# Replacements at the Interface with a DUF59 Domain-Containing Protein

Phe72 was the most distinctive residue of this site: an aromatic side chain in a target loop, touched in the starting model by three binder residues, Phe25, Tyr28 and Phe42. Beside it lay a target helix bearing Gly76, Pro77, Ala78, Leu80, Glu81 and Arg84. On another side ran a strand from Thr95 to Leu99, leading into a loop with Gly100 and Glu101. The site therefore combined greasy surface with separate acidic points at Glu81, Glu98 and Glu101.

The target was a DUF59 domain-containing protein from Chloroflexota. The binder was a helical miniprotein of 94 residues, whose helices 1, 2 and 4 faced the target. Every structure and every effect on binding described here was computed, not measured.

Target sequence: MSEQTNTSSPKPNRPEWEARKTHPKLAEQAEKALRTVVDPELGMDVVTLGLIRNLQIFDESANLVMILTTPFCPYGPAILEAARRKVEEALQKPTTIELGEEIWERDMMEEGAAEMLGLW

Starting binder sequence: NRRRRRRRRRLYRLLLYFAYFMYYFRRYMRRNGGSPEEFNEFVDKMLEGLKELTDDEEDHAVLEEFARLFKSDPEEASRVAKRLYKEYLRERRQ

This is the structural model for those sequences.
Amino acid sequence: MSEQTNTSSPKPNRPEWEARKTHPKLAEQAEKALRTVVDPELGMDVVTLGLIRNLQIFDESANLVMILTTPFCPYGPAILEAARRKVEEALQKPTTIELGEEIWERDMMEEGAAEMLGLW
Amino acid sequence: NRRRRRRRRRLYRLLLYFAYFMYYFRRYMRRNGGSPEEFNEFVDKMLEGLKELTDDEEDHAVLEEFARLFKSDPEEASRVAKRLYKEYLRERRQ
């Protein structure tokens, strides 16, 4: 819980994607597609886990910023490629992906998700 | 032609993933301590994961060569990773 302001409700540590401001309908489509990408170790999708840190949509392309629950994940390339492909298909735009520098924390998960996994 | 360009772009992306994970894993090891054996094991696991993303034997051969580079000359591997990353970002913004 690094920062809160009077203009926002208490929230999990979930950044607002740039695409939600610039292209809200496309951002919604990308989110739906990304929810089909599951982290095989935790059995939850990458959006619920809070792994999608940003989505940027440009005229002819898109960029996805994503993290993983652990740097030791050998499934990491498969998860990144699946996420990239899902966004590319949903938006019909060439999509690149960037691995974020944040360390995953459970307060990045959607409300109630940590309790479902037994993570306190 | 178009098929060859598409194959090069897929391979380029897989190499970029390889470089990303090697870069982050090396950062982790510097901060937390780690052995060359642990690094080499992770390189091999990552190589196998990347090979599952393509069934092209030429892609596999290149990925194996990069795995050898990451193990034998991590400093050169870091330079290659940085160069690939810059090119990837440059293409994204075009």

Each step below altered the current lead, which at first was the starting binder.

## 1. R13L

Arg13, on binder helix 1, formed a salt bridge with target Glu81 and lay against target Arg84, a neighbor of like charge. The replacement put leucine there. The R13L variant was predicted to associate with the target less readily than the current lead, which was kept. Leu13 was not placed reliably in the model, so its contacts are unknown. The likely reason is that leucine, having no charge, could not replace the salt bridge to Glu81.

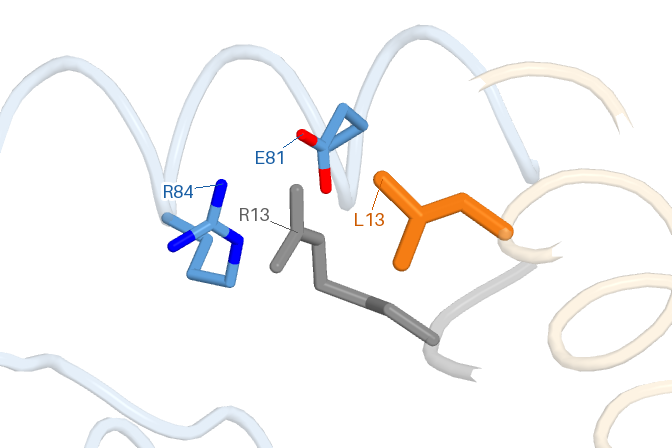
Close-up of R13L, with the old side chain in gray, the new one in orange and target residues Glu81 and Arg84 in blue. Only one of the repeated predictions is pictured each time, with dashes for its possible hydrogen bonds; the text counts only contacts that most of the models share.

## 2. Y17W

Tyr17, one helical turn further along helix 1, rested on target Leu80, Glu81 and Ile97 and hydrogen-bonded to Glu81. The replacement exchanged it for tryptophan, a larger aromatic. For this binder, Y17W was predicted to hinder binding, and the lead did not change. The position of Trp17 was uncertain. Tryptophan lacks tyrosine's hydroxyl and is bulkier, and either difference may have disturbed the fit.

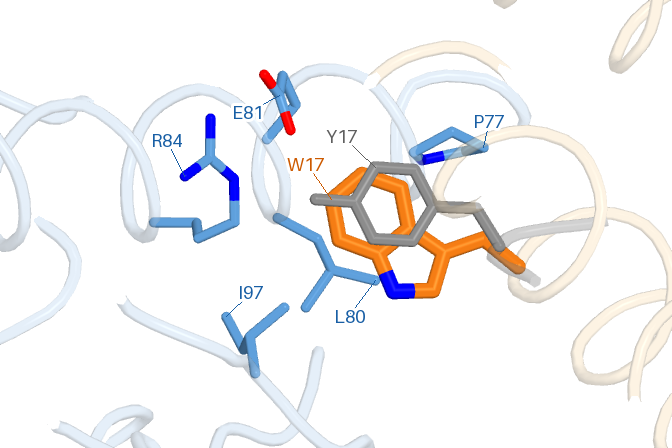
Close-up of Y17W, with target residues Pro77, Leu80, Glu81, Arg84 and Ile97.

## 3. Y23R

Tyr23, also on helix 1, had no lasting contact with the target. The replacement introduced arginine, a long and positively charged side chain. Predicted engagement of the target by the Y23R variant intensified, and the replacement was carried forward. Arg23 only grazed target Leu99 and Glu101, while binder Phe21 now reached Leu99 and binder Arg27 lay against Glu101. Attraction between the new positive charge and acidic Glu101 probably contributed.

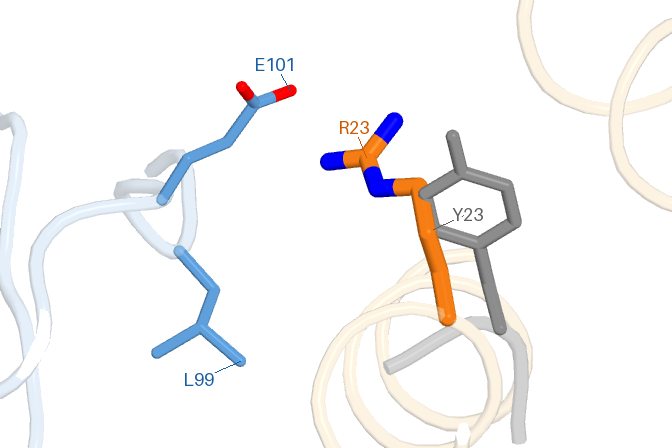
Close-up of Y23R, with target residues Leu99 and Glu101.

## 4. Y17A/F21L/M46Q

Three replacements were made together. Tyr17 kept the contacts described in step 2. Phe21, on the same helix, was buried against target Leu68, Gly76, Pro77, Leu80 and Leu99. Met46, on helix 2, covered Pro77. They became alanine, leucine and glutamine. The binder with Y17A/F21L/M46Q was predicted to bind the target far less avidly than the current lead, which was retained. None of the new side chains had a dependable position. The set removed two aromatic rings and made a greasy position polar, which probably weakened the packing, but the loss cannot be divided among the three.

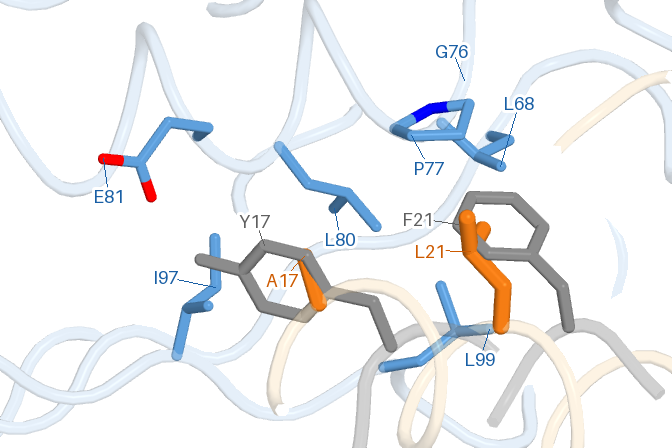
Close-up of Y17A and F21L, with target residues Leu68, Gly76, Pro77, Leu80, Glu81, Ile97 and Leu99.

## 5. M46F

Met46 was next changed alone, to phenylalanine. In the lead it lay over target Pro77. It seems from the predictions that M46F, when placed in the current lead, was strongly unfavorable to binding, and the lead stood. Phe46 still met Pro77, so the listed contact does not explain the drop. The rigid ring may simply have suited the space less well than methionine's flexible chain.

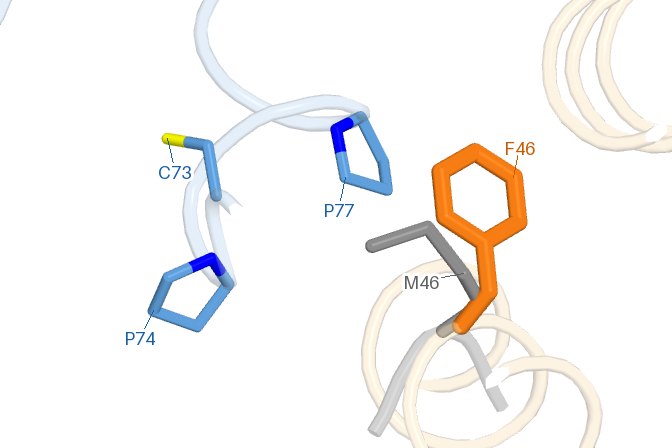
Close-up of M46F, with target residues Cys73, Pro74 and Pro77.

## 6. Y17F

Position 17 was revisited with phenylalanine, which keeps tyrosine's ring and removes only its hydroxyl. Tyr17 had been hydrogen-bonded to target Glu81 while resting on Leu80 and Ile97. With Y17F, the binder was predicted to bind the target much less tightly, and the lead was unchanged. Phe17 could not be placed with confidence. The missing hydroxyl, and with it the hydrogen bond to Glu81, is the most plausible cause, since a ring alone did not suffice.

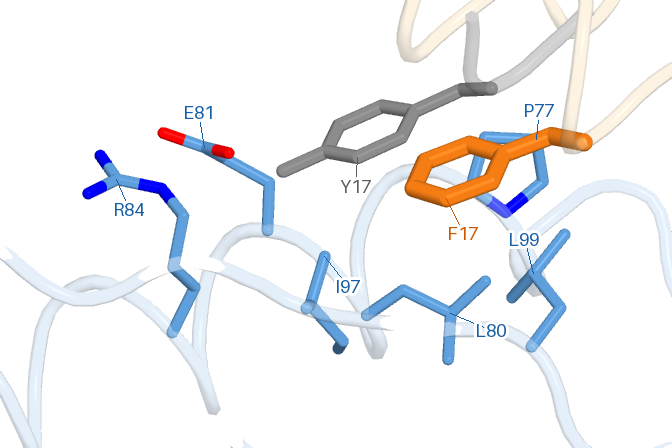
Close-up of Y17F, with target residues Pro77, Leu80, Glu81, Arg84, Ile97 and Leu99.

## 7. L53N

Leu53, on helix 2, sat against target Pro77, Ala78 and Glu81. The replacement was asparagine, similar in size but polar. The L53N variant was predicted to associate with the target far less readily than the current lead, which remained in place. No trustworthy position emerged for Asn53. A polar amide probably made a poor partner for the nonpolar surface of Pro77 and Ala78.

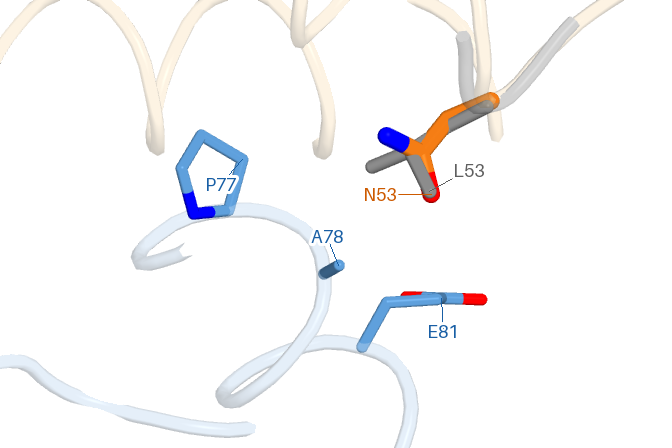
Close-up of L53N, with target residues Pro77, Ala78 and Glu81.

## 8. F21Y

Phe21 occupied the greasy part of the site, touching target Leu68, Gly76, Pro77, Leu80 and Leu99. Tyrosine added a single hydroxyl to its ring. For this binder, F21Y was predicted to hinder binding, and it was not carried forward. Tyr21 kept Leu68 and Gly76 and gained Pro71, but lost Pro77, Leu80 and Leu99. The polar hydroxyl was probably unwelcome in such nonpolar surroundings.

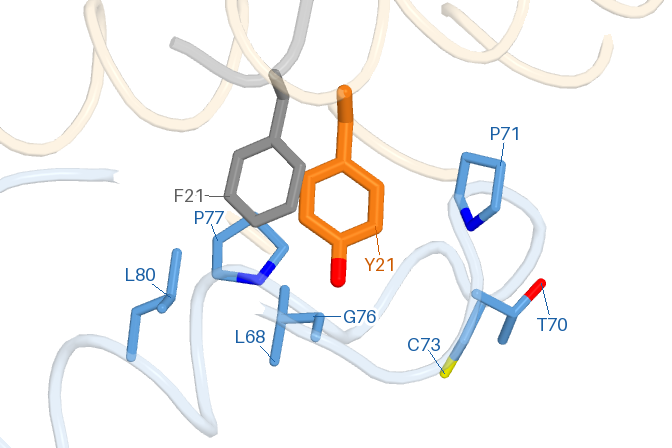
Close-up of F21Y, with target residues Leu68, Thr70, Pro71, Cys73, Gly76, Pro77 and Leu80.

## 9. R13E

Arg13 was changed again, this time to glutamate, which reversed its charge. The arginine still held its salt bridge to target Glu81, with target Arg84 close by. Predicted engagement of the target by the R13E variant waned severely, and the lead was kept. Glu13 had no settled position. Repulsion between two acidic side chains, Glu13 and Glu81, is a likely cause, and would fit the smaller predicted loss with uncharged leucine.

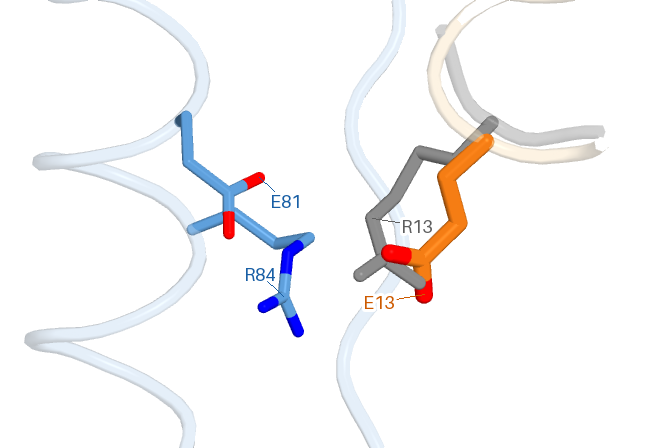
Close-up of R13E, with target residues Glu81 and Arg84.

## 10. Y85R

Tyr85, on binder helix 4, made only a glancing contact with target Glu98, on the strand. The replacement was arginine. The binder with Y85R was predicted to bind the target more avidly than the current lead, and it became the new lead. Arg85 formed a salt bridge with Glu98. This pairing of opposite charges, where there had been little contact, probably accounts for the gain.

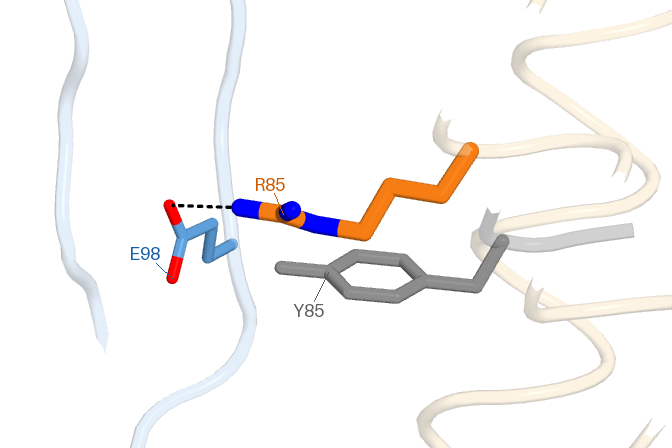
Close-up of Y85R, with target residue Glu98.

## 11. F21I

Position 21 was tested once more, with isoleucine, which is greasy but smaller and not aromatic. Phe21 still touched target Leu68, Gly76, Pro77, Leu80 and Leu99. It seems from the predictions that F21I, when placed in the current lead, was unfavorable to binding, so the lead held. Ile21 kept the first three contacts but lost Leu80 and Leu99. Elsewhere, binder Tyr17 gained Pro77 and binder Arg27 lost Glu101. The smaller side chain probably covered too little of the greasy surface.

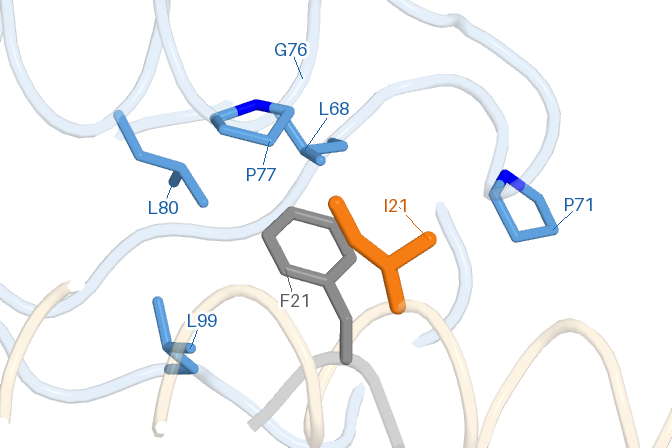
Close-up of F21I, with target residues Leu68, Pro71, Gly76, Pro77, Leu80 and Leu99.

## 12. F25V/Y28N/R92Y

Three replacements again came together. Phe25 and Tyr28, on helix 1, both lay against target Phe72, and Arg92, on helix 4, lay against target Thr96. They became valine, asparagine and tyrosine. With F25V/Y28N/R92Y, the binder was predicted to bind the target more tightly, and all three were carried forward. Val25 and Asn28 still met Phe72. Tyr92 packed on Pro94 and Thr96, and its backbone hydrogen-bonded to Ser61. The wider contact around residue 92 may have helped, but the three effects were not separated.

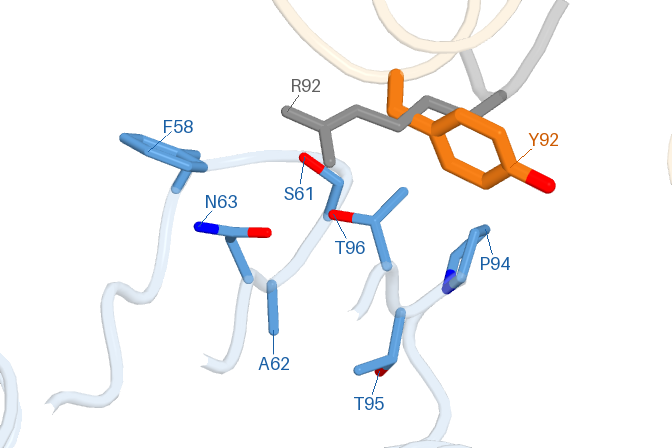
Close-up of R92Y, with target residues Phe58, Ser61, Ala62, Asn63, Pro94, Thr95 and Thr96.

## 13. R85K

Arg85, gained in step 10, was bridged to target Glu98. Lysine kept the positive charge in a differently shaped side chain. The R85K variant was predicted to associate with the target about as readily as the current lead, and arginine was kept. Lys85 formed the same salt bridge. The positive charge seems to have mattered more here than the group carrying it.

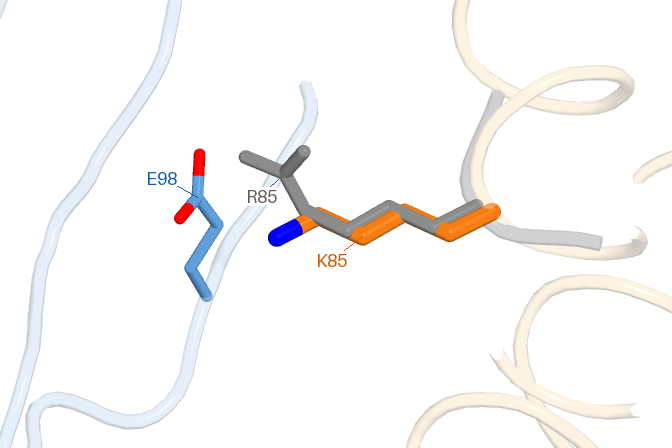
Close-up of R85K, with target residue Glu98.

## 14. Y24N

Tyr24, on helix 1, lay against target Pro71 in the current lead. The replacement was asparagine, which is smaller and carries a polar amide. For this binder, Y24N was predicted to help binding, and it was carried forward. The side chain of Asn24 hydrogen-bonded to the backbone of target Gly100, while neighboring binder Asn28 took up contact with Pro71. The new polar contact, with Pro71 still covered, may explain the gain.

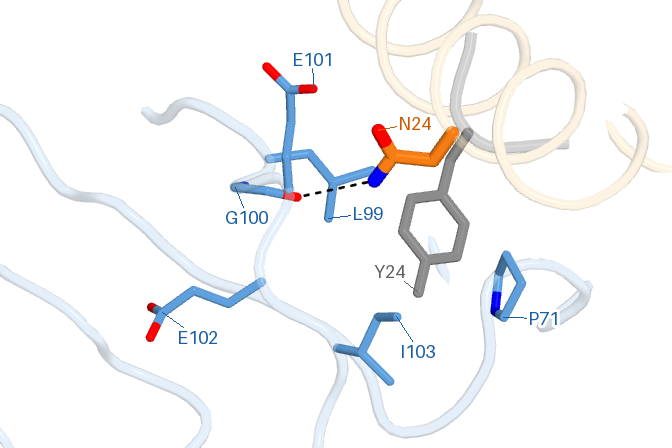
Close-up of Y24N, with target residues Pro71, Leu99, Gly100, Glu101, Glu102 and Ile103.

## 15. Y20Q/N28Y/L50F

Tyr20, on helix 1, rested on target Glu98 and Leu99; Asn28 touched Pro71 and Phe72; and Leu50, on helix 2, covered Pro77. They became glutamine, tyrosine and phenylalanine, the second restoring the starting residue. Predicted engagement of the target by the Y20Q/N28Y/L50F variant waned severely, and the lead was retained. Gln20 kept Leu99 and hydrogen-bonded to its backbone but lost Glu98, while Tyr28 and Phe50 kept their predecessors' contacts. Elsewhere, binder Tyr17 lost Glu81 and binder Leu89 lost Thr96. These losses may have contributed, but no single replacement can be blamed.

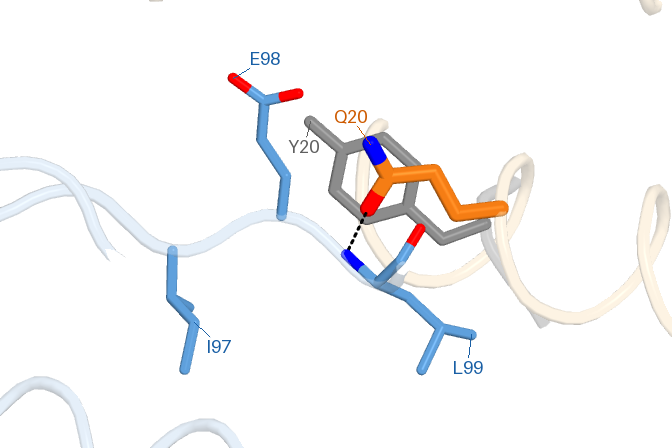
Close-up of Y20Q, with target residues Ile97, Glu98 and Leu99.

## 16. L50F

One member of that set, L50F, was then tested alone. Leu50 covered target Pro77 from helix 2. The binder with L50F was predicted to bind the target less avidly than the current lead, which did not change. Phe50 still met Pro77, so the contacts leave the result unexplained. The larger ring may have been harder to accommodate.

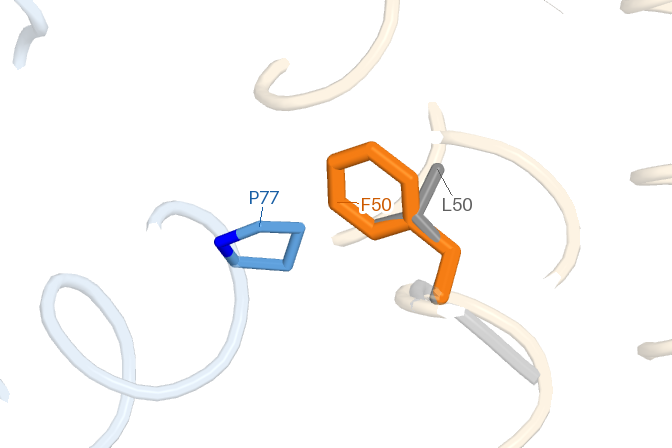
Close-up of L50F, with target residue Pro77.

## 17. Y88E

Tyr88, on helix 4, packed against target Thr96. The replacement was glutamate, which is acidic and has no ring. It seems from the predictions that Y88E, when placed in the current lead, was unfavorable to binding, and tyrosine was kept. Glu88 still touched Thr96, so contact alone does not account for the decline. Loss of the aromatic surface is one possible reason.

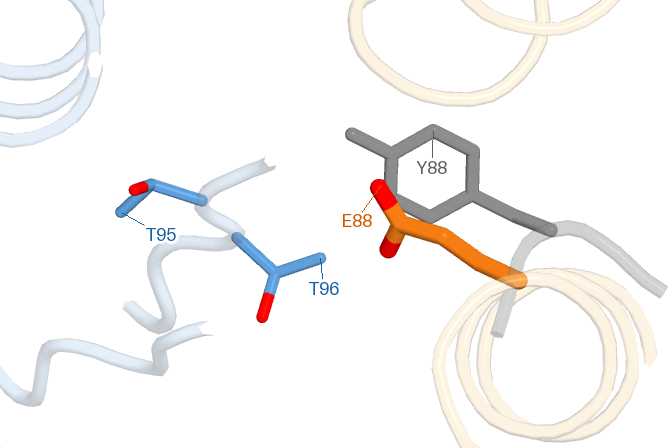
Close-up of Y88E, with target residues Thr95 and Thr96.

## 18. L14Y

Leu14, on helix 1, made no lasting contact with the target. Tyrosine offered a larger side chain with a hydroxyl. With L14Y, the binder was predicted to bind the target about as tightly, and leucine was kept. Tyr14 only skimmed target Glu81, while binder Leu53 regained contact with that residue. Such marginal contact probably added little.

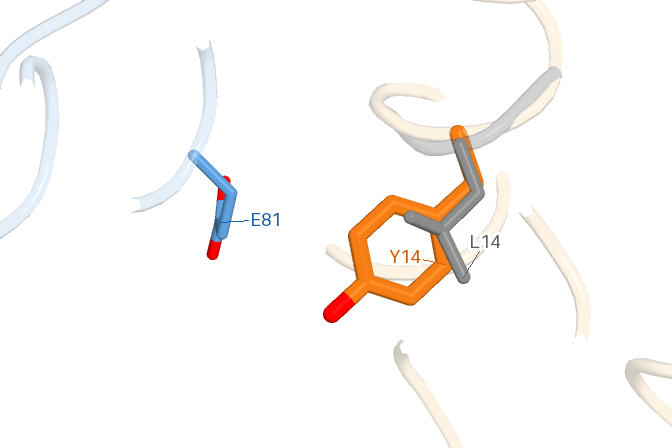
Close-up of L14Y, with target residue Glu81.

## The final design

The lead after the last step was the best design overall. It carried Y23R, Y24N, F25V, Y28N, Y85R and R92Y, and was predicted to bind far better than the starting binder.

Final binder sequence: NRRRRRRRRRLYRLLLYFAYFMRNVRRNMRRNGGSPEEFNEFVDKMLEGLKELTDDEEDHAVLEEFARLFKSDPEEASRVAKRLRKEYLREYRQ

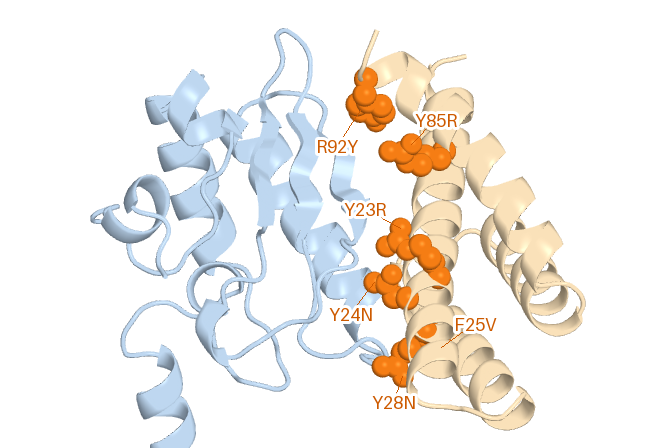
The whole final complex, with the target in pale blue, the binder in pale orange and the side chains that differ from the start shown as orange spheres.

## What this target wants from a binder

The predictions favored a greasy center surrounded by well-placed polar and charged contacts. At the center, position 21 favored phenylalanine: tyrosine and isoleucine each did worse alone. Leucine fared best at positions 50 and 53, and methionine at 46, all facing Pro77. Phenylalanine was disfavored at 46 and 50 even though it still met that proline, and polar asparagine was strongly disfavored at 53.

Around this center, the target's acidic residues called for specific partners. Position 13 favored arginine opposite Glu81, with acidic glutamate worse than neutral leucine. Position 17 favored tyrosine, which offers both a ring and a hydroxyl; neither phenylalanine nor tryptophan replaced it. Position 85 favored a positive charge facing Glu98, with arginine and lysine about equal, and position 23 favored arginine near Glu101.

Asparagine was favored over tyrosine at position 24, near the Gly100 backbone, and tyrosine over glutamate at 88, beside Thr96. Position 14 appeared indifferent to the one change tried. Valine at 25, asparagine at 28 and tyrosine at 92 were favored as a set, so their separate merits remain open, as does the share of Tyr20 in the loss seen when it was replaced along with two others.

The predictions therefore advise against acidic side chains facing Glu81, polar groups against the Pro77 surface, and the assumption that a larger ring will improve a contact already made.